An antibody Fv against a fungal acylphosphatase

The surface this antibody covers on acylphosphatase from Polyporales combines helical stretches with neighboring loops, and presents a mix of aromatic, polar and charged side chains.

Target sequence: MTIRTVDFRVKGKVQGVFFRAFARDLAHQHGIVGWVKNDPSGDVVGTAQGSPDALEKFKEGLQKGPEHARVTGVEFTNEASLDRPQFQDFEKVRNPRPS

Starting antibody: VH: QVQLQQSGAELVKPGASVKISCKASGVTFTISSINWVKQRPGKGLEWIGQIWPGSGITNYNGKFKGKATLTADKSSSTAYMQLSSLSSEDSAVYFCARDDYHYGKKPSYYWGQGTSVTVSS VL: DIQMTQTTSSLSASLGDRVTISCRASQDVDFELNWYQQKPDGTVKLLIYYAAFLFSGVPSRFSGSGSGTDYSLTISNLEQEDIATYFCQQYWSSPYTFGGGTKLEIK

Structure prediction before any mutation:
């Protein structure tokens, strides 16, 4: 079974709209593992791994986003094949604490 | 209209197993998660776990691993929870709840009517 | 696991009152918190999602607020139909735990 990995960066009005929870649910719907976080740039970033077909569904969902998001673009980088997944689940990374 | 119809009440003996069904109508079954929740009399709600029928992924509360088994049948739009090795602690009302994943739309979240399970000798 | 605490287990109020029900998480849940209403007949409905968004068909007298670990549900202009038990639930991390519930009674 072929496992693909890709890094993603979601641009637009995408923070403060529960995008990370949306991405985790989307990942679980399609059997994707990896992680997602809010980037200091204002983007949502992460890594997704799964079958080629599952990744295509995941990418499609990221381009649409959840109810309150306005996605203006999604960058996909570092796409490659893996012998095995590098994650056990799809996890949200917490925002850094304000200091 | 979104409806979740659960199977009827069960009276079972200790040590037996029971399988509760949760049939979804009015929506696409494979784009949702089905969550299961336990409520004992005078106690709060406990999240048992969830299943994503589209992928078959399950996620369990560790407290219920080995007790509950979640499955789904896409052809009938029905989710199932099997409870094994029943004891009096398993006497409760069990709910299914459906979380619809919708691109660009408000979340959709609905509960079934509950299924009473009574374990008695 | 994240523990959810509703310190008030029951609450009595009069019709027309404004009541506030509190929910505290043992860890920051970053607004990923739902509020549910369970009527005396056992039926359960979502009221508020993501801490503050009103679910479709829910009267505007219901509102949610809070952040971090501290959240609340407010019911304004209390009506007879609001007799119910109210639960919070966090959706930040599995297991997606519930608060113990707050039973609302009307005098």
């Amino acid at each position: 079974m072929t496992i693909r990995t890709v890094d993603f960066r979601v641009k637009g009005k995408v923070q403060g709209v529960f995008f990370r929870a949306f991405a985790r649910d989307l990942a679980h719907q399609h059997g994707i593992v990896g992680w997602v976080k809010n980037d200091p740039s204002g983007d949502v970033v992460g890594t997704a791994q799964g079958s080629p077909d599952a990744l295509e569904k995941f990418k499609e969902g990221l381009q649409k986003g959840p109810e309150h998001a306005r996605v203006t673009g999604v960058e996909f980088t570092n796409e490659a094949s893996l012998d095995r997944p590098q994650f056990q689940d799809f996890e949200k990374v917490r925002n850094p604490r304000p200091s | 209209q979104v409806q979740l119809q659960q199977s009827g009440a069960e009276l079972v003996k200790p040590g037996a197993s029971v399988k509760i069904s949760c049939k979804a109508s009015g929506v696409t079954f494979t784009i949702s998660s089905i969550n299961w929740v336990k409520q004992r009399p005078g106690k709060g709600l406990e999240w048992i776990g969830q299943i994503w029928p589209g992928s078959g992924i399950t996620n369990y509360n560790g407290k219920f691993k080995g007790k509950a088994t979640l499955t789904a049948d896409k052809s009938s739009s029905t989710a199932y929870m099997q409870l094994s090795s029943l004891s009096s602690e398993d006497s409760a009302v069990y709910f299914c709840a459906r979380d619809d994943y919708h691109y660009g739309k408000k979340p959709s979240y609905y509960w079934g009517q509950g299924t009473s399970v009574t374990v008695s000798s | 696991d994240i523990q959810m605490t509703q310190t008030t287990s029951s609450l009595s109020a009069s019709l027309g009152d404004r009541v506030t029900i509190s929910c505290r998480a043992s860890q920051d849940v970053d607004f990923e918190l739902n509020w549910y209403q369970q009527k005396p007949d056992g039926t359960v409905k979502l009221l508020i999602y993501y801490a503050a968004f009103l679910f479709s068909g829910v009267p505007s007298r219901f509102s949610g607020s809070g952040s971090g670990t501290d959240y609340s549900l407010t019911i304004s202009n209390l009506e007879q139909e609001d007799i119910a038990t109210y639960f919070c639930q966090q959706y930040w991390s599995s297991p997606y735990t519930f608060g113990g519930g707050t039973k609302l009674e009307i005098k």

All structures and outcomes here come from calculation, and none has been measured. HC and LC mark the antibody's heavy and light chains, each numbered sequentially. Each step is built on, and compared with, the reference, meaning the best design so far.

Problem. What happens with HC Y101V in CDR-H3 and LC E32W in CDR-L1?

Solution. Predicted binding is much weaker. In the reference, HC Y101 lies against target F22, L26 and Q29, while LC E32 touches target F18 and forms a salt bridge with K92. The variant cannot be placed reliably. Valine may be too short or tryptophan too bulky, but the pair hides which matters.

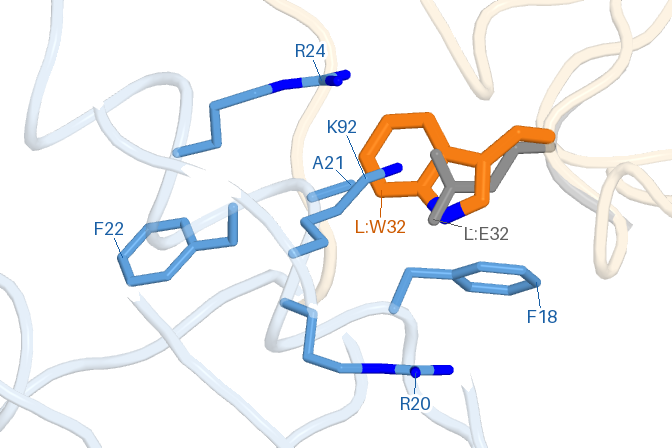
LC E32W is overlaid on the earlier pose near target F18, R24 and K92, with the old side chain gray, the new one orange and target residues blue. Only one of the repeated predictions is pictured each time, with dashes for its possible hydrogen bonds; the text follows the consensus of the predictions, so the two can differ.

Problem. How do HC G104A in CDR-H3 and the framework substitution LC Y49P fare?

Solution. They rank far lower, with no dependable binding geometry. HC G104 makes a backbone hydrogen bond to the backbone of target G65, and LC Y49 hydrogen bonds to target E67. Alanine could crowd that close approach, while proline removes the hydroxyl and may distort the framework.

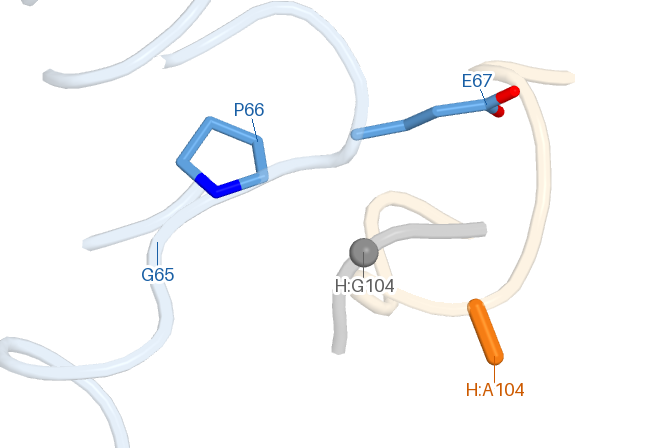
HC G104A is shown with target G65, P66 and E67.

Problem. What follows from HC G104N/K106R, both in CDR-H3?

Solution. Computed binding goes down sharply. HC R106 adds a salt bridge to the contact lysine had with target E67, but HC N104 loses the bond to target G65, and HC Y103 leaves target L26. A new charge pair apparently cannot make up for a displaced loop.

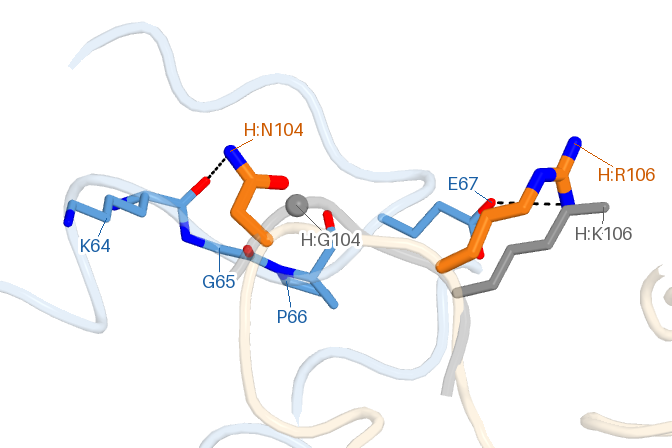
HC G104N/K106R appears beside target K64, G65, P66 and E67.

Problem. Where do HC Y101I and LC E32D leave the design?

Solution. It comes out ahead in the prediction and becomes the reference. HC I101 keeps tyrosine's contacts with target F22, L26 and Q29 and adds D25, so an aliphatic side chain can serve on this helical patch. The shorter LC D32 retains the salt bridge to target K92 but releases F18. Nearby, LC Y50 gains target G16 and V17, LC F53 trades F18 for V17, and LC F31 loses F18. Either substitution could account for the gain.

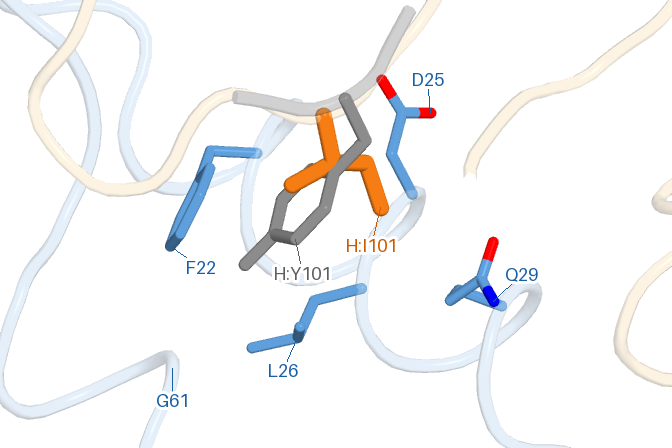
HC Y101I is drawn among target F22, D25, L26, Q29 and G61.

Problem. What is the effect of HC S55D in CDR-H2 with LC Y50E in CDR-L2?

Solution. The calculation strongly disfavors the pair and settles on no trustworthy pose. HC S55 hydrogen bonds to the backbone of target H28, and LC Y50 covers target G16, V17 and F18. Aspartate lacks serine's hydrogen bond donor, and glutamate probably suits that nonpolar patch poorly.

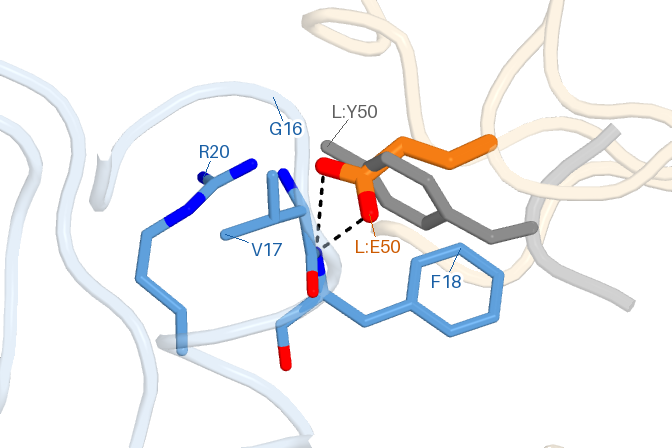
LC Y50E is shown with target G16, V17, F18 and R20.

Problem. And HC Y103H in CDR-H3, together with LC Y49E?

Solution. The design falls far behind in the prediction, and its placement is uncertain. In the reference, HC Y103 rests against target F22, L26, G61 and K64 and hydrogen bonds to H30. LC Y49 touches target F18 and bonds to E67. Histidine offers less hydrophobic surface, and glutamate may be repelled by E67.

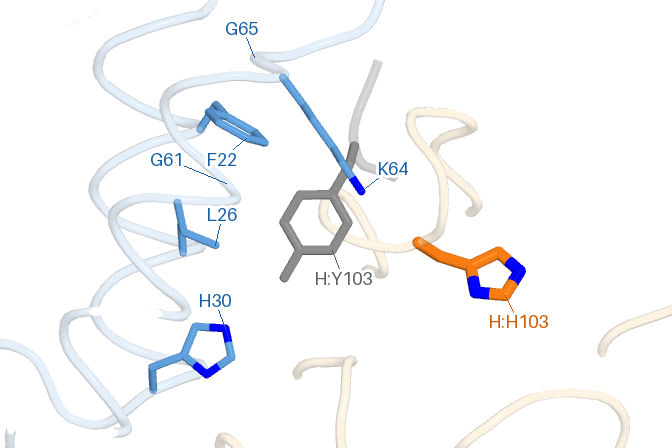
HC Y103H is overlaid on the earlier pose near target F22, L26, H30 and K64.

Problem. How does the reference respond to HC Q50H in CDR-H2 and LC F53N in CDR-L2?

Solution. Predicted binding weakens greatly. HC position 50 only grazes target H28, before and after. LC F53 leans on target V17 and H68, whereas asparagine holds no lasting contact. HC W52 gains a hydrogen bond to target H28, but LC Y91 loses target F18 and D25. The missing ring is a plausible cause, though untested alone.

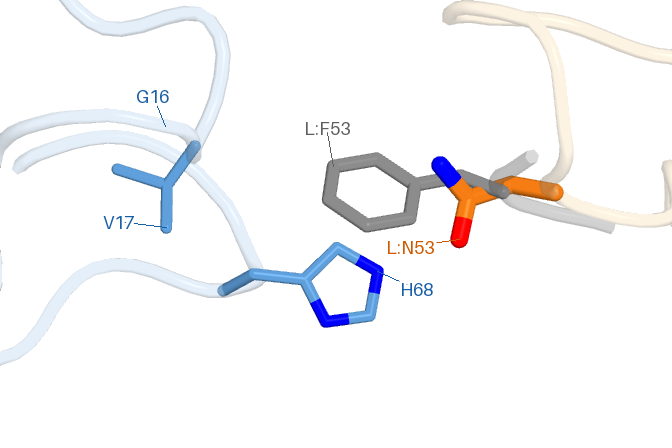
LC F53N appears with target G16, V17 and H68.

Problem. What about HC G104T with LC F53L?

Solution. This pair ranks much lower. LC L53 keeps target H68 but misses V17. HC T104 loses the bond to target G65, and the loop shifts: HC Y103 leaves target G61 and K64 as HC H102 meets F18 and A21. Together with the alanine and asparagine variants, this suggests that the position needs glycine's small size or backbone freedom.

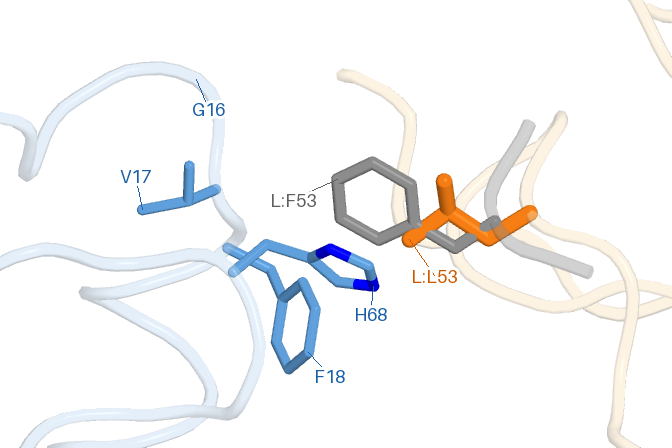
LC F53L is drawn beside target G16, V17, F18 and H68.

Problem. What does LC D30L/Y50L, spanning CDR-L1 and CDR-L2, do?

Solution. Computed binding drops steeply, and no reliable complex emerges. Leucine cannot reproduce the salt bridge from LC D30 to target R20, and it may cover target G16, V17 and F18 less well than the flat ring of LC Y50.

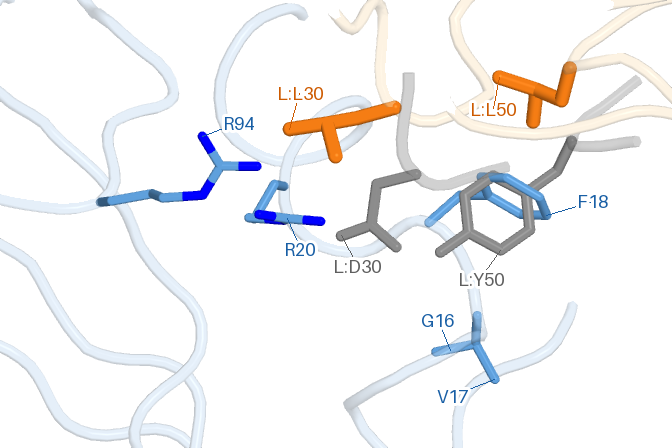
LC D30L/Y50L is shown with target G16, V17, F18, R20 and R94.

Problem. How does HC S32R/D99E, in CDR-H1 and CDR-H3, compare?

Solution. It is heavily disfavored by the calculation. The backbone of HC S32 hydrogen bonds to target Q29, which arginine merely brushes. HC E99, like the aspartate it replaces, leaves a negative charge near target D25. The bond from HC G104 to target G65 also disappears, so the longer side chains may be shifting the heavy chain.

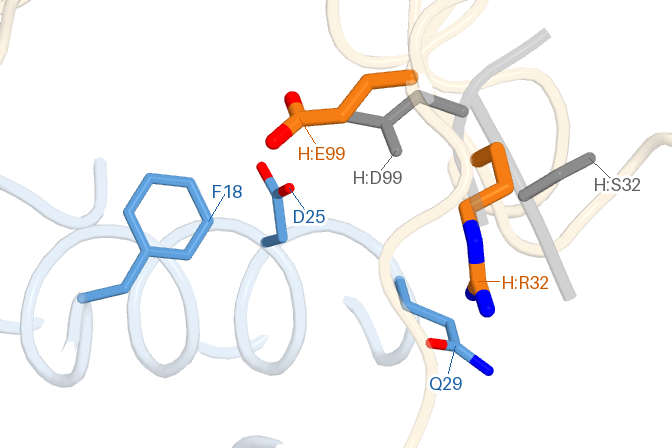
HC S32R/D99E appears with target F18, D25 and Q29.

Problem. What comes of HC H102F in CDR-H3 with LC Y50I?

Solution. Predicted binding is far weaker. HC H102 only skims target F22, G65 and P66, and phenylalanine instead meets F18. LC I50 keeps target F18 but gives up G16 and V17, and LC F53 also loses V17. The glutamate, leucine and isoleucine variants together hint at a preference for a ring at LC position 50, although each carries a second substitution.

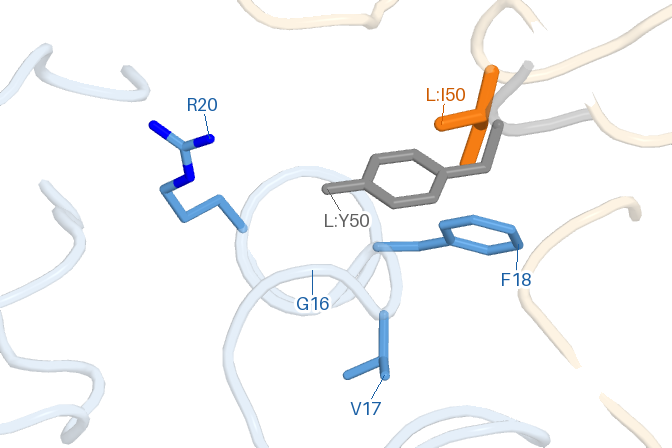
LC Y50I is drawn near target G16, V17, F18 and R20.

Problem. Where does HC S32T rank when joined by LC W92Q in CDR-L3?

Solution. It ranks far below the reference. HC T32 loses the bond to target Q29. LC Q92 still hydrogen bonds to target R24 and K92, but lacks tryptophan's broad contact with K92 and R94, and LC D28 loses its backbone bond to R94. An indole probably suits these long, positively charged side chains better than an amide does.

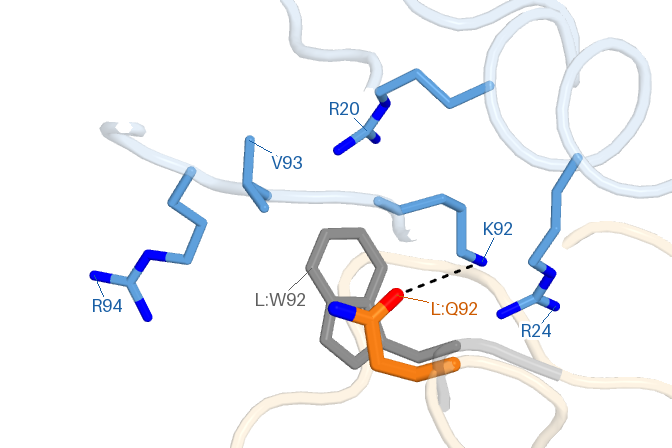
LC W92Q is shown among target R20, R24, K92 and R94.

Problem. What results from HC S32G with LC F31G in CDR-L1?

Solution. Computed binding goes up, and both substitutions enter the reference. HC G32 keeps the backbone bond to target Q29 that the arginine and threonine variants lost, suggesting that a small residue fits best. LC F31 has no persistent contact to give up, and glycine just brushes target F18. HC S55 gains target H30 and LC F53 regains F18, while the light chain releases G16 and V17. These contacts do not clearly explain the gain.

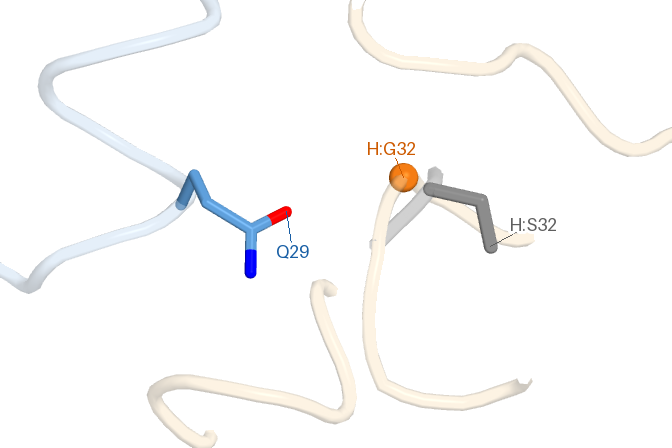
HC S32G appears beside target Q29.

Problem. What does LC D32A/S93T, in CDR-L1 and CDR-L3, change?

Solution. The prediction is about level, and the reference stays. LC A32 gives up the salt bridge to target K92, while threonine, like serine, hardly reaches target R24. LC D28 loses its contacts with target R94, and HC S55 loses H30. The K92 salt bridge therefore seems dispensable here, unless threonine compensates in some unseen way.

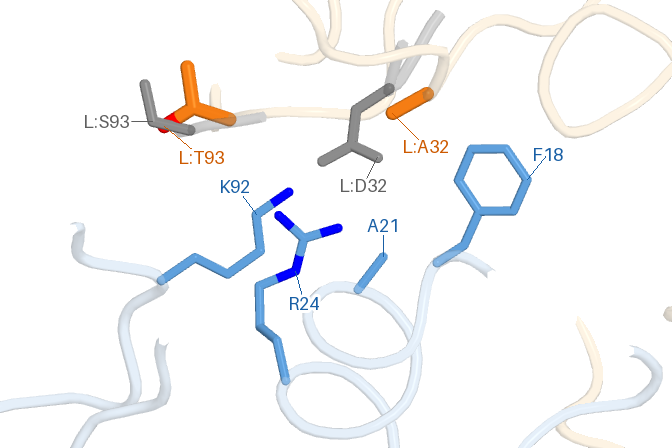
LC D32A/S93T is drawn with target F18, A21, R24 and K92.

Problem. How do HC W52L in CDR-H2 and LC Y96W in CDR-L3 perform?

Solution. They come out far behind in the prediction, without a credible pose. HC W52 spans target D25, H28 and Q29, and LC Y96 sits against target R24. Leucine may leave a gap, or the larger tryptophan may crowd the arginine.

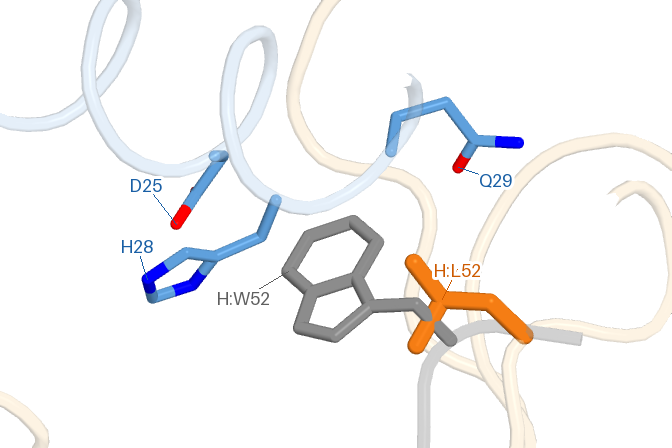
HC W52L is shown with target D25, H28 and Q29.

The best design overall carries HC S32G/Y101I and LC F31G/E32D. It ranks far higher than the start, and its modelled interface is confident.

Final antibody: VH: QVQLQQSGAELVKPGASVKISCKASGVTFTIGSINWVKQRPGKGLEWIGQIWPGSGITNYNGKFKGKATLTADKSSSTAYMQLSSLSSEDSAVYFCARDDIHYGKKPSYYWGQGTSVTVSS VL: DIQMTQTTSSLSASLGDRVTISCRASQDVDGDLNWYQQKPDGTVKLLIYYAAFLFSGVPSRFSGSGSGTDYSLTISNLEQEDIATYFCQQYWSSPYTFGGGTKLEIK

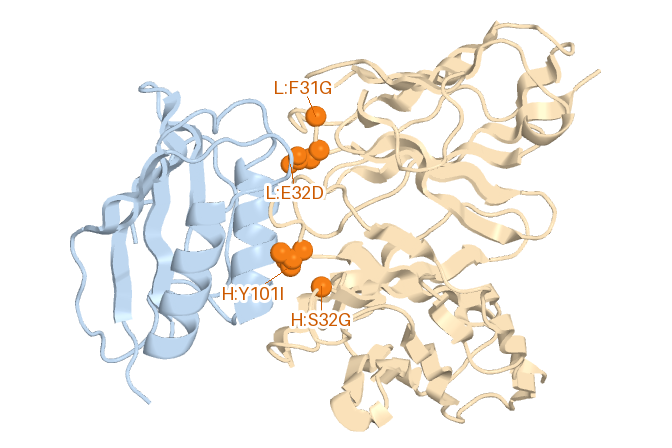
The final complex shows the target in pale blue, the antibody in pale orange and the side chains that differ from the start as orange spheres.

What does this target want? Since every step pairs substitutions, preferences at single positions remain inferences. The predictions favor large aromatics at HC W52 and Y103, against the target surface from F22 to Q29, with isoleucine fitting at HC 101. They favor rings at LC Y50 and F53 around target F18 and H68, and at LC W92 against target R20, K92 and R94.

Glycine is favored at HC 104 and a small residue at HC 32, preserving backbone bonds to target G65 and Q29, while LC 31 needs no side chain. The favored designs also keep LC D30 paired with target R20, and LC Y49 and HC K106 beside target E67. The charge at LC 32 appears optional. The calculations argue against shrinking the key aromatics, placing acids at LC 49 or 50, and adding bulk where the antibody's backbone meets the target.